Engineer: The target is ammonia monooxygenase: MGRLSSILRNGSDGRLTWWCPGCNHSHQILTGDGEGPRWGWNGSVDKPTFTPSVLVTWKEPSDDPALAGDEQHDINRVCHSFVVDGQMQMLGDCTHPLAGQTVPIPDWPYAEGEWRDG

The starting nanobody, numbered sequentially along its chain, is: QVQLQESGGGLVQPGGSLRLSCAASGYTGGVLEDNWVRQAPGEGREWVSGINNDIWWTYYADSVKGRFTIARDNVKNTLYLLMDSLKSDDTAVYYCARMYLQKWKFFIDLYWGQGTQVTVSS

Analyst: All structures and binding effects here are computed predictions, not experimental measurements.

Engineer: What does W57Y do? The binder's Trp57, in CDR2, rests against target Arg9, Thr17 and Trp108.

Analyst: Predicted affinity is lower than for the starting design. The mutant has no reliable pose, but tyrosine's smaller ring may cover that patch less well.

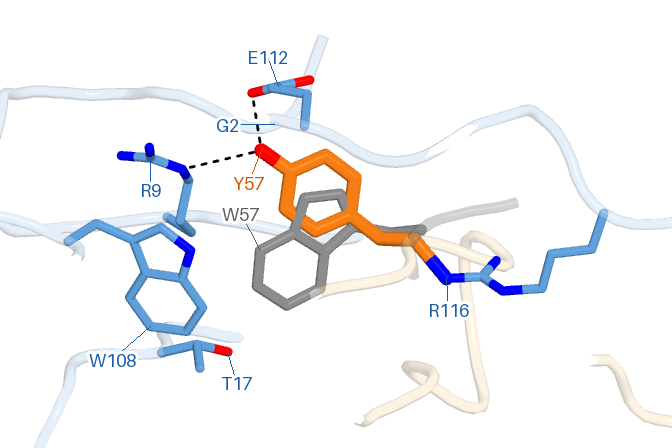
W57Y near target Arg9, Thr17 and Trp108, with the old side chain gray, the new one orange and target residues blue. Only one of the repeated predictions is pictured each time, with dashes for its possible hydrogen bonds; the text follows the consensus of the predictions, so the two can differ.

Engineer: And L110D? In CDR3, Leu110 contacts target His25 and Trp58 and pairs backbones with Thr57.

Analyst: It is predicted to destabilize the complex. The new contacts are uncertain, though burying a charge beside aromatic rings is probably costly.

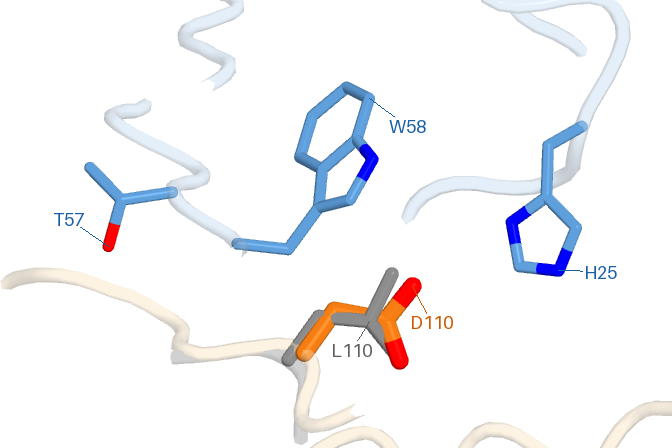
L110D beside target His25, Thr57 and Trp58.

Engineer: What about I108K? This CDR3 isoleucine lies against target Val56, with backbone hydrogen bonds to Leu55 and Thr57.

Analyst: Predicted affinity is lower, and the mutant cannot be placed reliably. Charged lysine likely suits the nonpolar valine surface poorly.

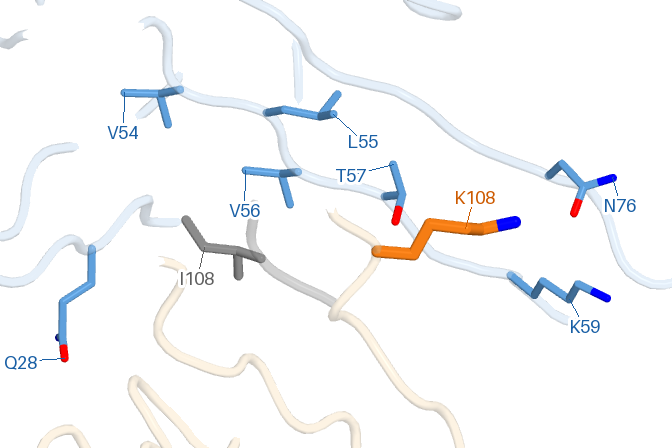
I108K overlaid on the earlier pose, near target Leu55, Val56 and Thr57.

Engineer: M99N changes a CDR3 methionine that only grazes target His25, Ser26 and Gln28. Does it matter?

Analyst: The mutation is predicted to destabilize the complex, so the starting design remains the incumbent. No dependable pose emerges, and those faint contacts don't explain the loss.

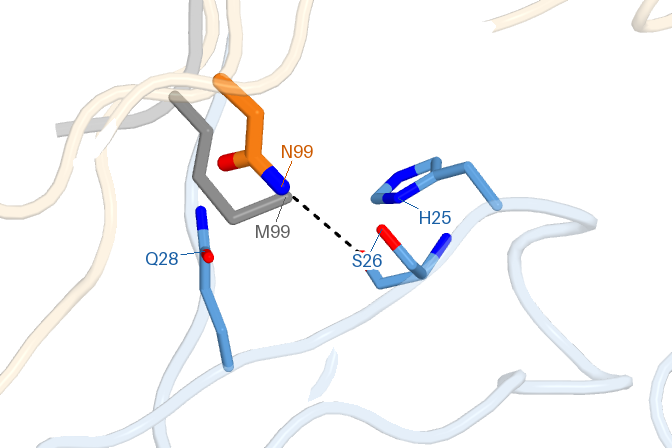
M99N near target His25, Ser26 and Gln28.

Engineer: How does I55P+W104F fare? Ile55 in CDR2 has no consistent target contact, while Trp104 in CDR3 brushes target Pro37.

Analyst: Predicted affinity is higher, and this mutant becomes the incumbent. Pro55 lightly touches target Gly11, Ser12, Trp115 and Arg116, and Phe104 still brushes Pro37. Binder Asn52 gains a hydrogen bond to target Gln28, while binder Arg45 and Asp54 lose some contact with target Pro61 and Ser12, respectively. Proline may stiffen CDR2 in a useful shape, but neither mutation can be credited alone.

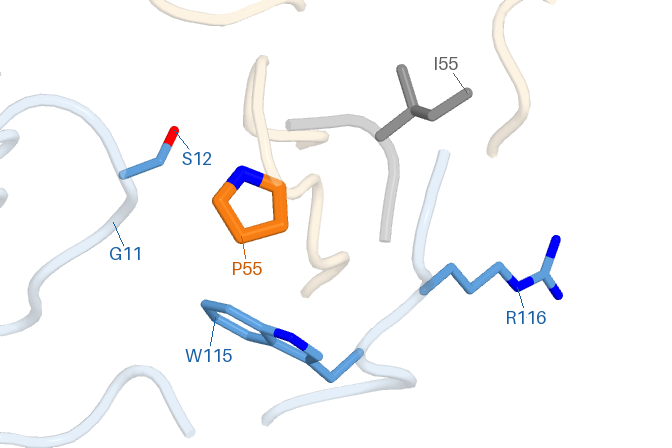
I55P near target Gly11, Ser12, Trp115 and Arg116, with the old binder overlaid on the new pose.

Engineer: And T58Y+L110D? Thr58 in CDR2 hydrogen-bonds to the backbone of target Gly113 and Glu114, and Leu110 still meets target His25, Thr57 and Trp58.

Analyst: Against the new incumbent, predicted affinity is lower, with no trustworthy pose. L110D is already unfavorable alone, so the tyrosine's effect is unclear.

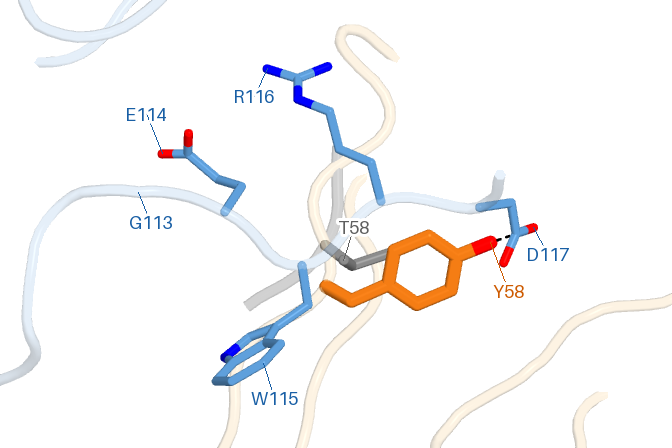
T58Y beside target Gly113, Glu114 and Trp115.

Engineer: What happens with F104M, where the binder's ring just reaches target Pro37?

Analyst: It is predicted to destabilize the complex. Met104 makes no lasting target contact. A rigid ring may support CDR3 better than a flexible chain, though so light a contact is thin evidence.

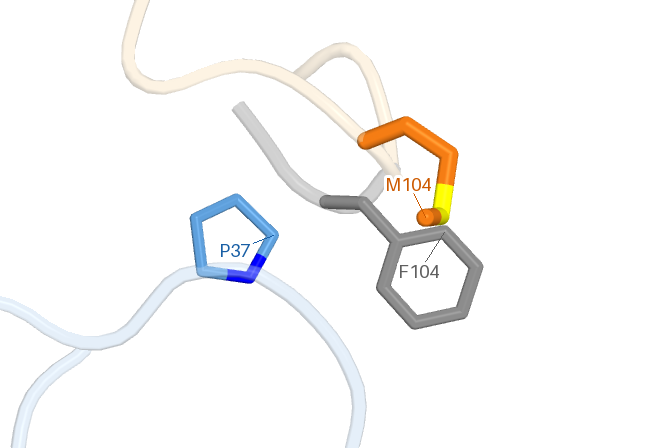
F104M near target Pro37.

Engineer: What of N52T+Y59P in CDR2? Asn52 hydrogen-bonds to target Gln28, and Tyr59 bonds to target Ser26 and leans on Trp108.

Analyst: Predicted affinity is far lower, and the geometry is uncertain. Proline lacks tyrosine's hydroxyl and aromatic ring and may distort the backbone, but N52T could contribute too.

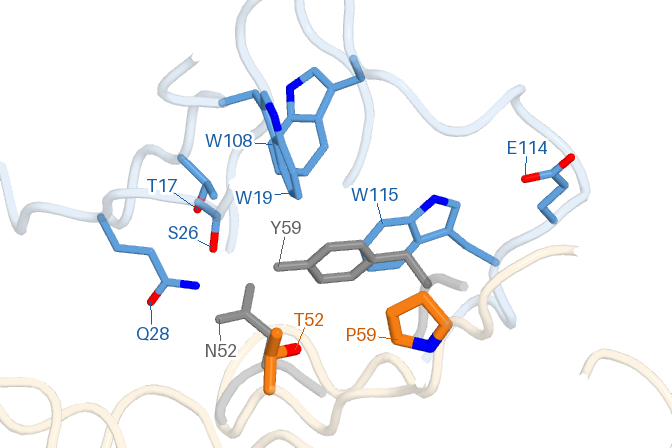
N52T+Y59P near target Ser26, Gln28 and Trp108.

Engineer: And D54L+T58K? In CDR2, Asp54 pairs backbones with target Ser12, as Thr58 does with target Gly113 and Glu114.

Analyst: The pair is predicted to destabilize the complex greatly. No clear pose results, but either longer side chain might disturb the shape those backbone bonds need.

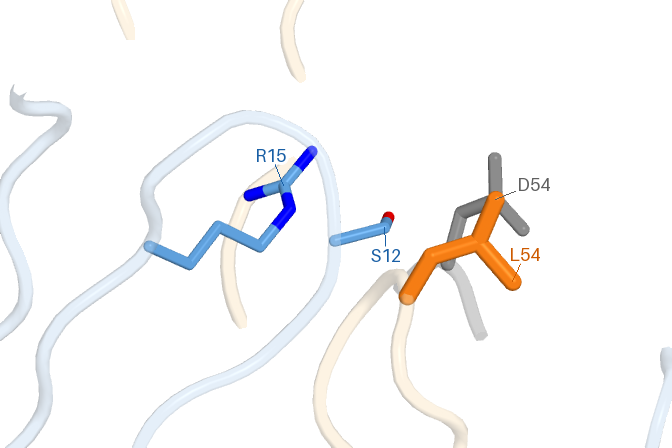
D54L overlaid on the earlier pose, near target Ser12 and Arg15.

Engineer: F107L replaces a CDR3 ring lying against target Leu55 and Thr57. What follows?

Analyst: It is predicted to stabilize the complex and is carried forward. Leu107 keeps both contacts, and the backbone of binder Asp54 gains a hydrogen bond to target Arg15. Leucine perhaps fits this strand more comfortably while staying nonpolar.

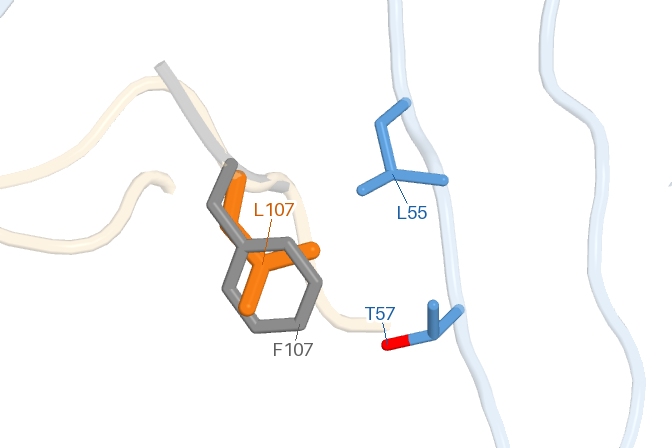
F107L beside target Leu55 and Thr57.

Engineer: How about D54I+L110T? Binder Asp54 now hydrogen-bonds to target Ser12 and Arg15, while Leu110 meets target His25, Thr57 and Trp58.

Analyst: This mutant has much lower predicted affinity and no reliable placement. Isoleucine cannot make aspartate's side-chain hydrogen bond, and threonine offers less nonpolar surface than leucine. Either could be responsible.

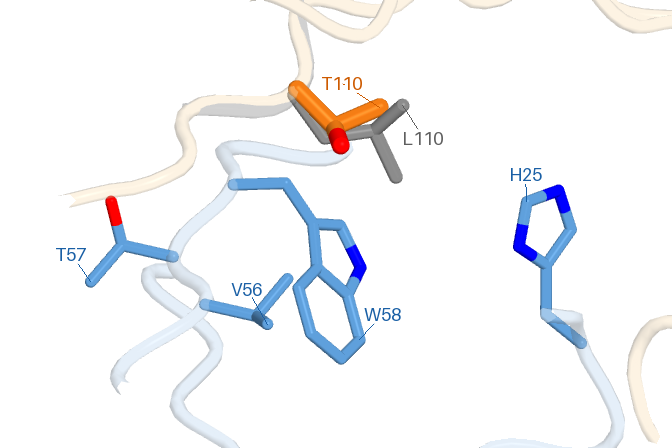
L110T near target His25, Val56, Thr57 and Trp58.

Engineer: And L110I, at that same leucine beside target His25, Thr57 and Trp58?

Analyst: Predicted affinity is higher, making this the incumbent. Ile110 trades target His25 for Val56, keeping Trp58 and the backbone bond to Thr57. Isoleucine is nonpolar, unlike aspartate or threonine, and its branching near the backbone probably suits strand pairing.

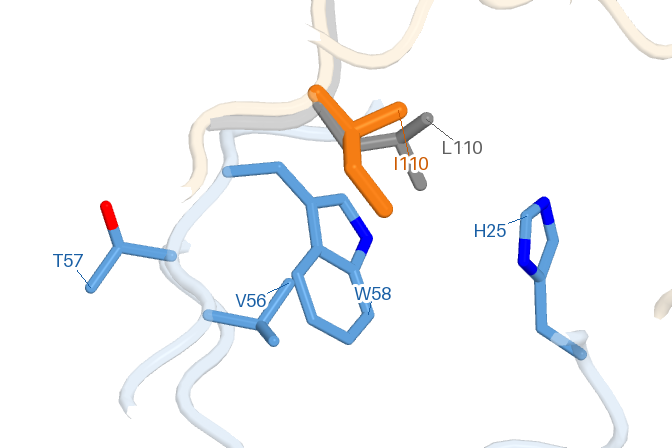
L110I near target His25, Val56, Thr57 and Trp58.

Engineer: What does N52Y do? In this incumbent, Asn52 only skims target Thr17 and Gln28.

Analyst: It is predicted to destabilize the complex, even though Tyr52 settles against target Met1 and Thr17. Those contacts don't explain the loss, though the ring may crowd its neighbors.

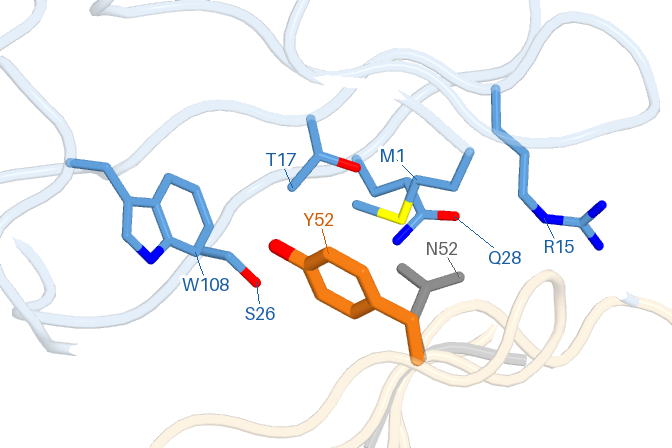
N52Y near target Met1, Thr17 and Gln28.

Engineer: And K105I, at a CDR3 lysine that grazes target Pro37?

Analyst: Predicted affinity is essentially unchanged, so the incumbent stays. Ile105 also grazes Pro37, while binder Arg45 and Ile108 gain packing against target Glu60 and Trp39, respectively. Position 105 is probably too peripheral to matter much.

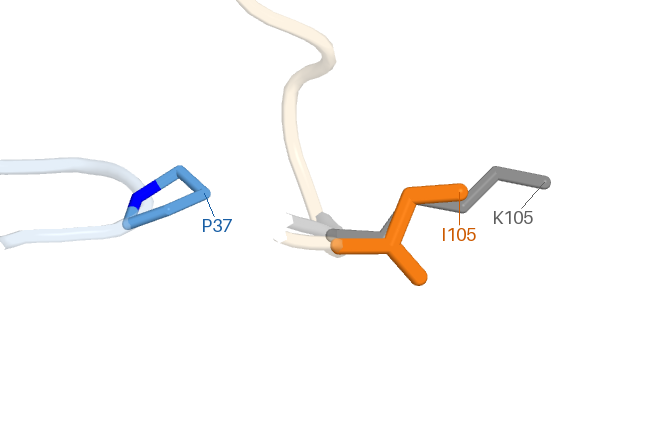
K105I near target Pro37.

Engineer: What about M99T+F106V in CDR3? Met99 lightly touches target His25, Ser26 and Gln28, and Phe106 nestles among target Pro37, Arg38, Trp39 and Pro52.

Analyst: Predicted affinity is far lower. Thr99 has no persistent contact, and Val106 loses target Arg38. Despite gains elsewhere, binder Trp56, Trp57 and Leu107 also lose contacts. Valine may underfill the ring's site, but M99N is unfavorable alone, so replacing methionine could matter too.

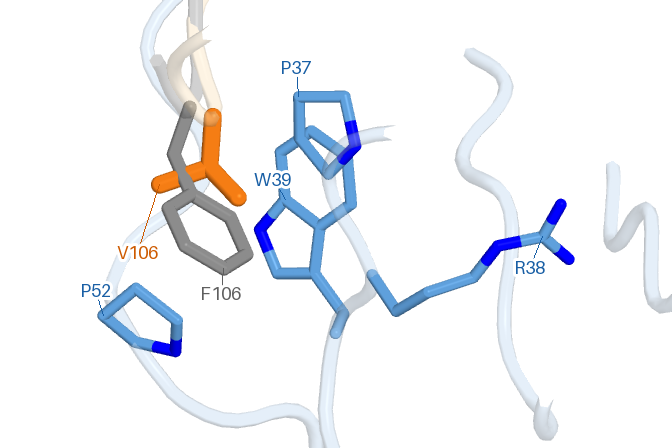
F106V among target Pro37, Arg38, Trp39 and Pro52.

Engineer: And E33D+I108Y? Glu33 in CDR1 hydrogen-bonds to target Ser26, while Ile108 lies on target Val56 and pairs backbones with Leu55 and Thr57.

Analyst: Together they are predicted to destabilize the complex severely. Both positions keep those contacts, and Tyr108 adds packing against target Gln28 and Val54, plus hydrogen bonds to the backbone of Gln28 and Ile29. CDR2 gains some contacts, but binder Trp57 loses target Trp108 and Glu112, and binder Leu107 loses target Thr57. The bulkier tyrosine or shorter aspartate may shift the whole binder.

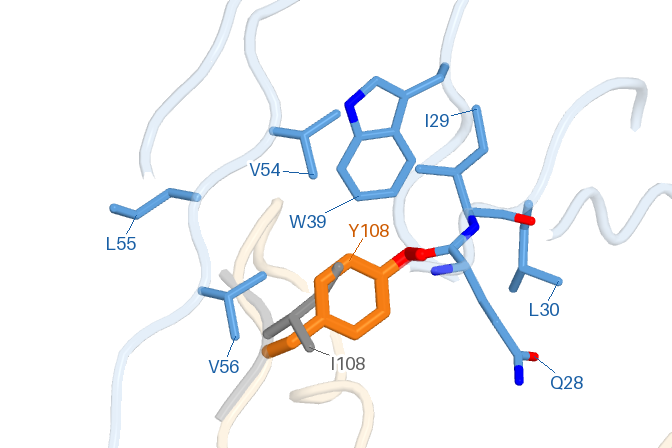
I108Y near target Gln28, Ile29, Val54 and Val56.

Engineer: Which design comes out best overall?

Analyst: The one carrying I55P+W104F+F107L+L110I. Its predicted affinity is far higher than the starting design's, with moderate confidence in the modelled interface.

Its sequence is: QVQLQESGGGLVQPGGSLRLSCAASGYTGGVLEDNWVRQAPGEGREWVSGINNDPWWTYYADSVKGRFTIARDNVKNTLYLLMDSLKSDDTAVYYCARMYLQKFKFLIDIYWGQGTQVTVSS

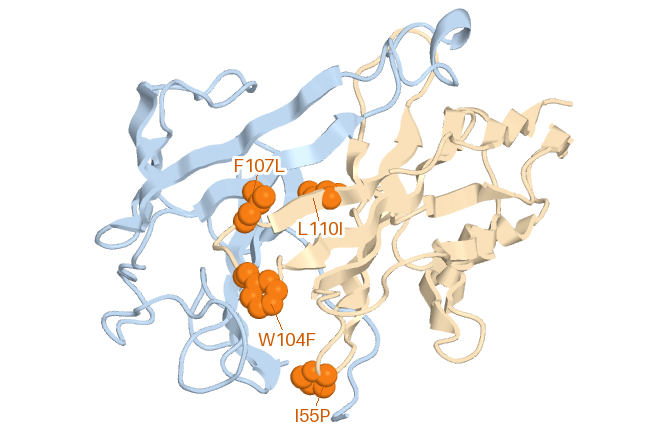
The final complex, with the target pale blue, the binder pale orange and side chains that differ from the start as orange spheres.

Engineer: So what does this target want from a binder?

Analyst: The predictions favor a CDR3 that pairs backbones with the target strand from Leu55 to Thr57 and lines it with medium-sized nonpolar side chains: the binder's Leu107, Ile108 and Ile110. Nearby, binder Leu101 and aromatic Phe106 cover target Pro37 and Trp39.

In CDR2, they favor large rings at Trp57 and Tyr59 against target Trp108, and compact hydrogen-bonding residues at Asp54 and Thr58, though only position 57 among these is varied alone. Binder Pro55 and Phe104 are favored as a pair, and Met99 and Asn52 are best kept. Framework Arg45, never varied, forms modelled salt bridges with target Glu60 and Asp63.

They disfavor charge at binder positions 108 and 110, a smaller ring at 57 and extra bulk at 52, even when that bulk adds contacts.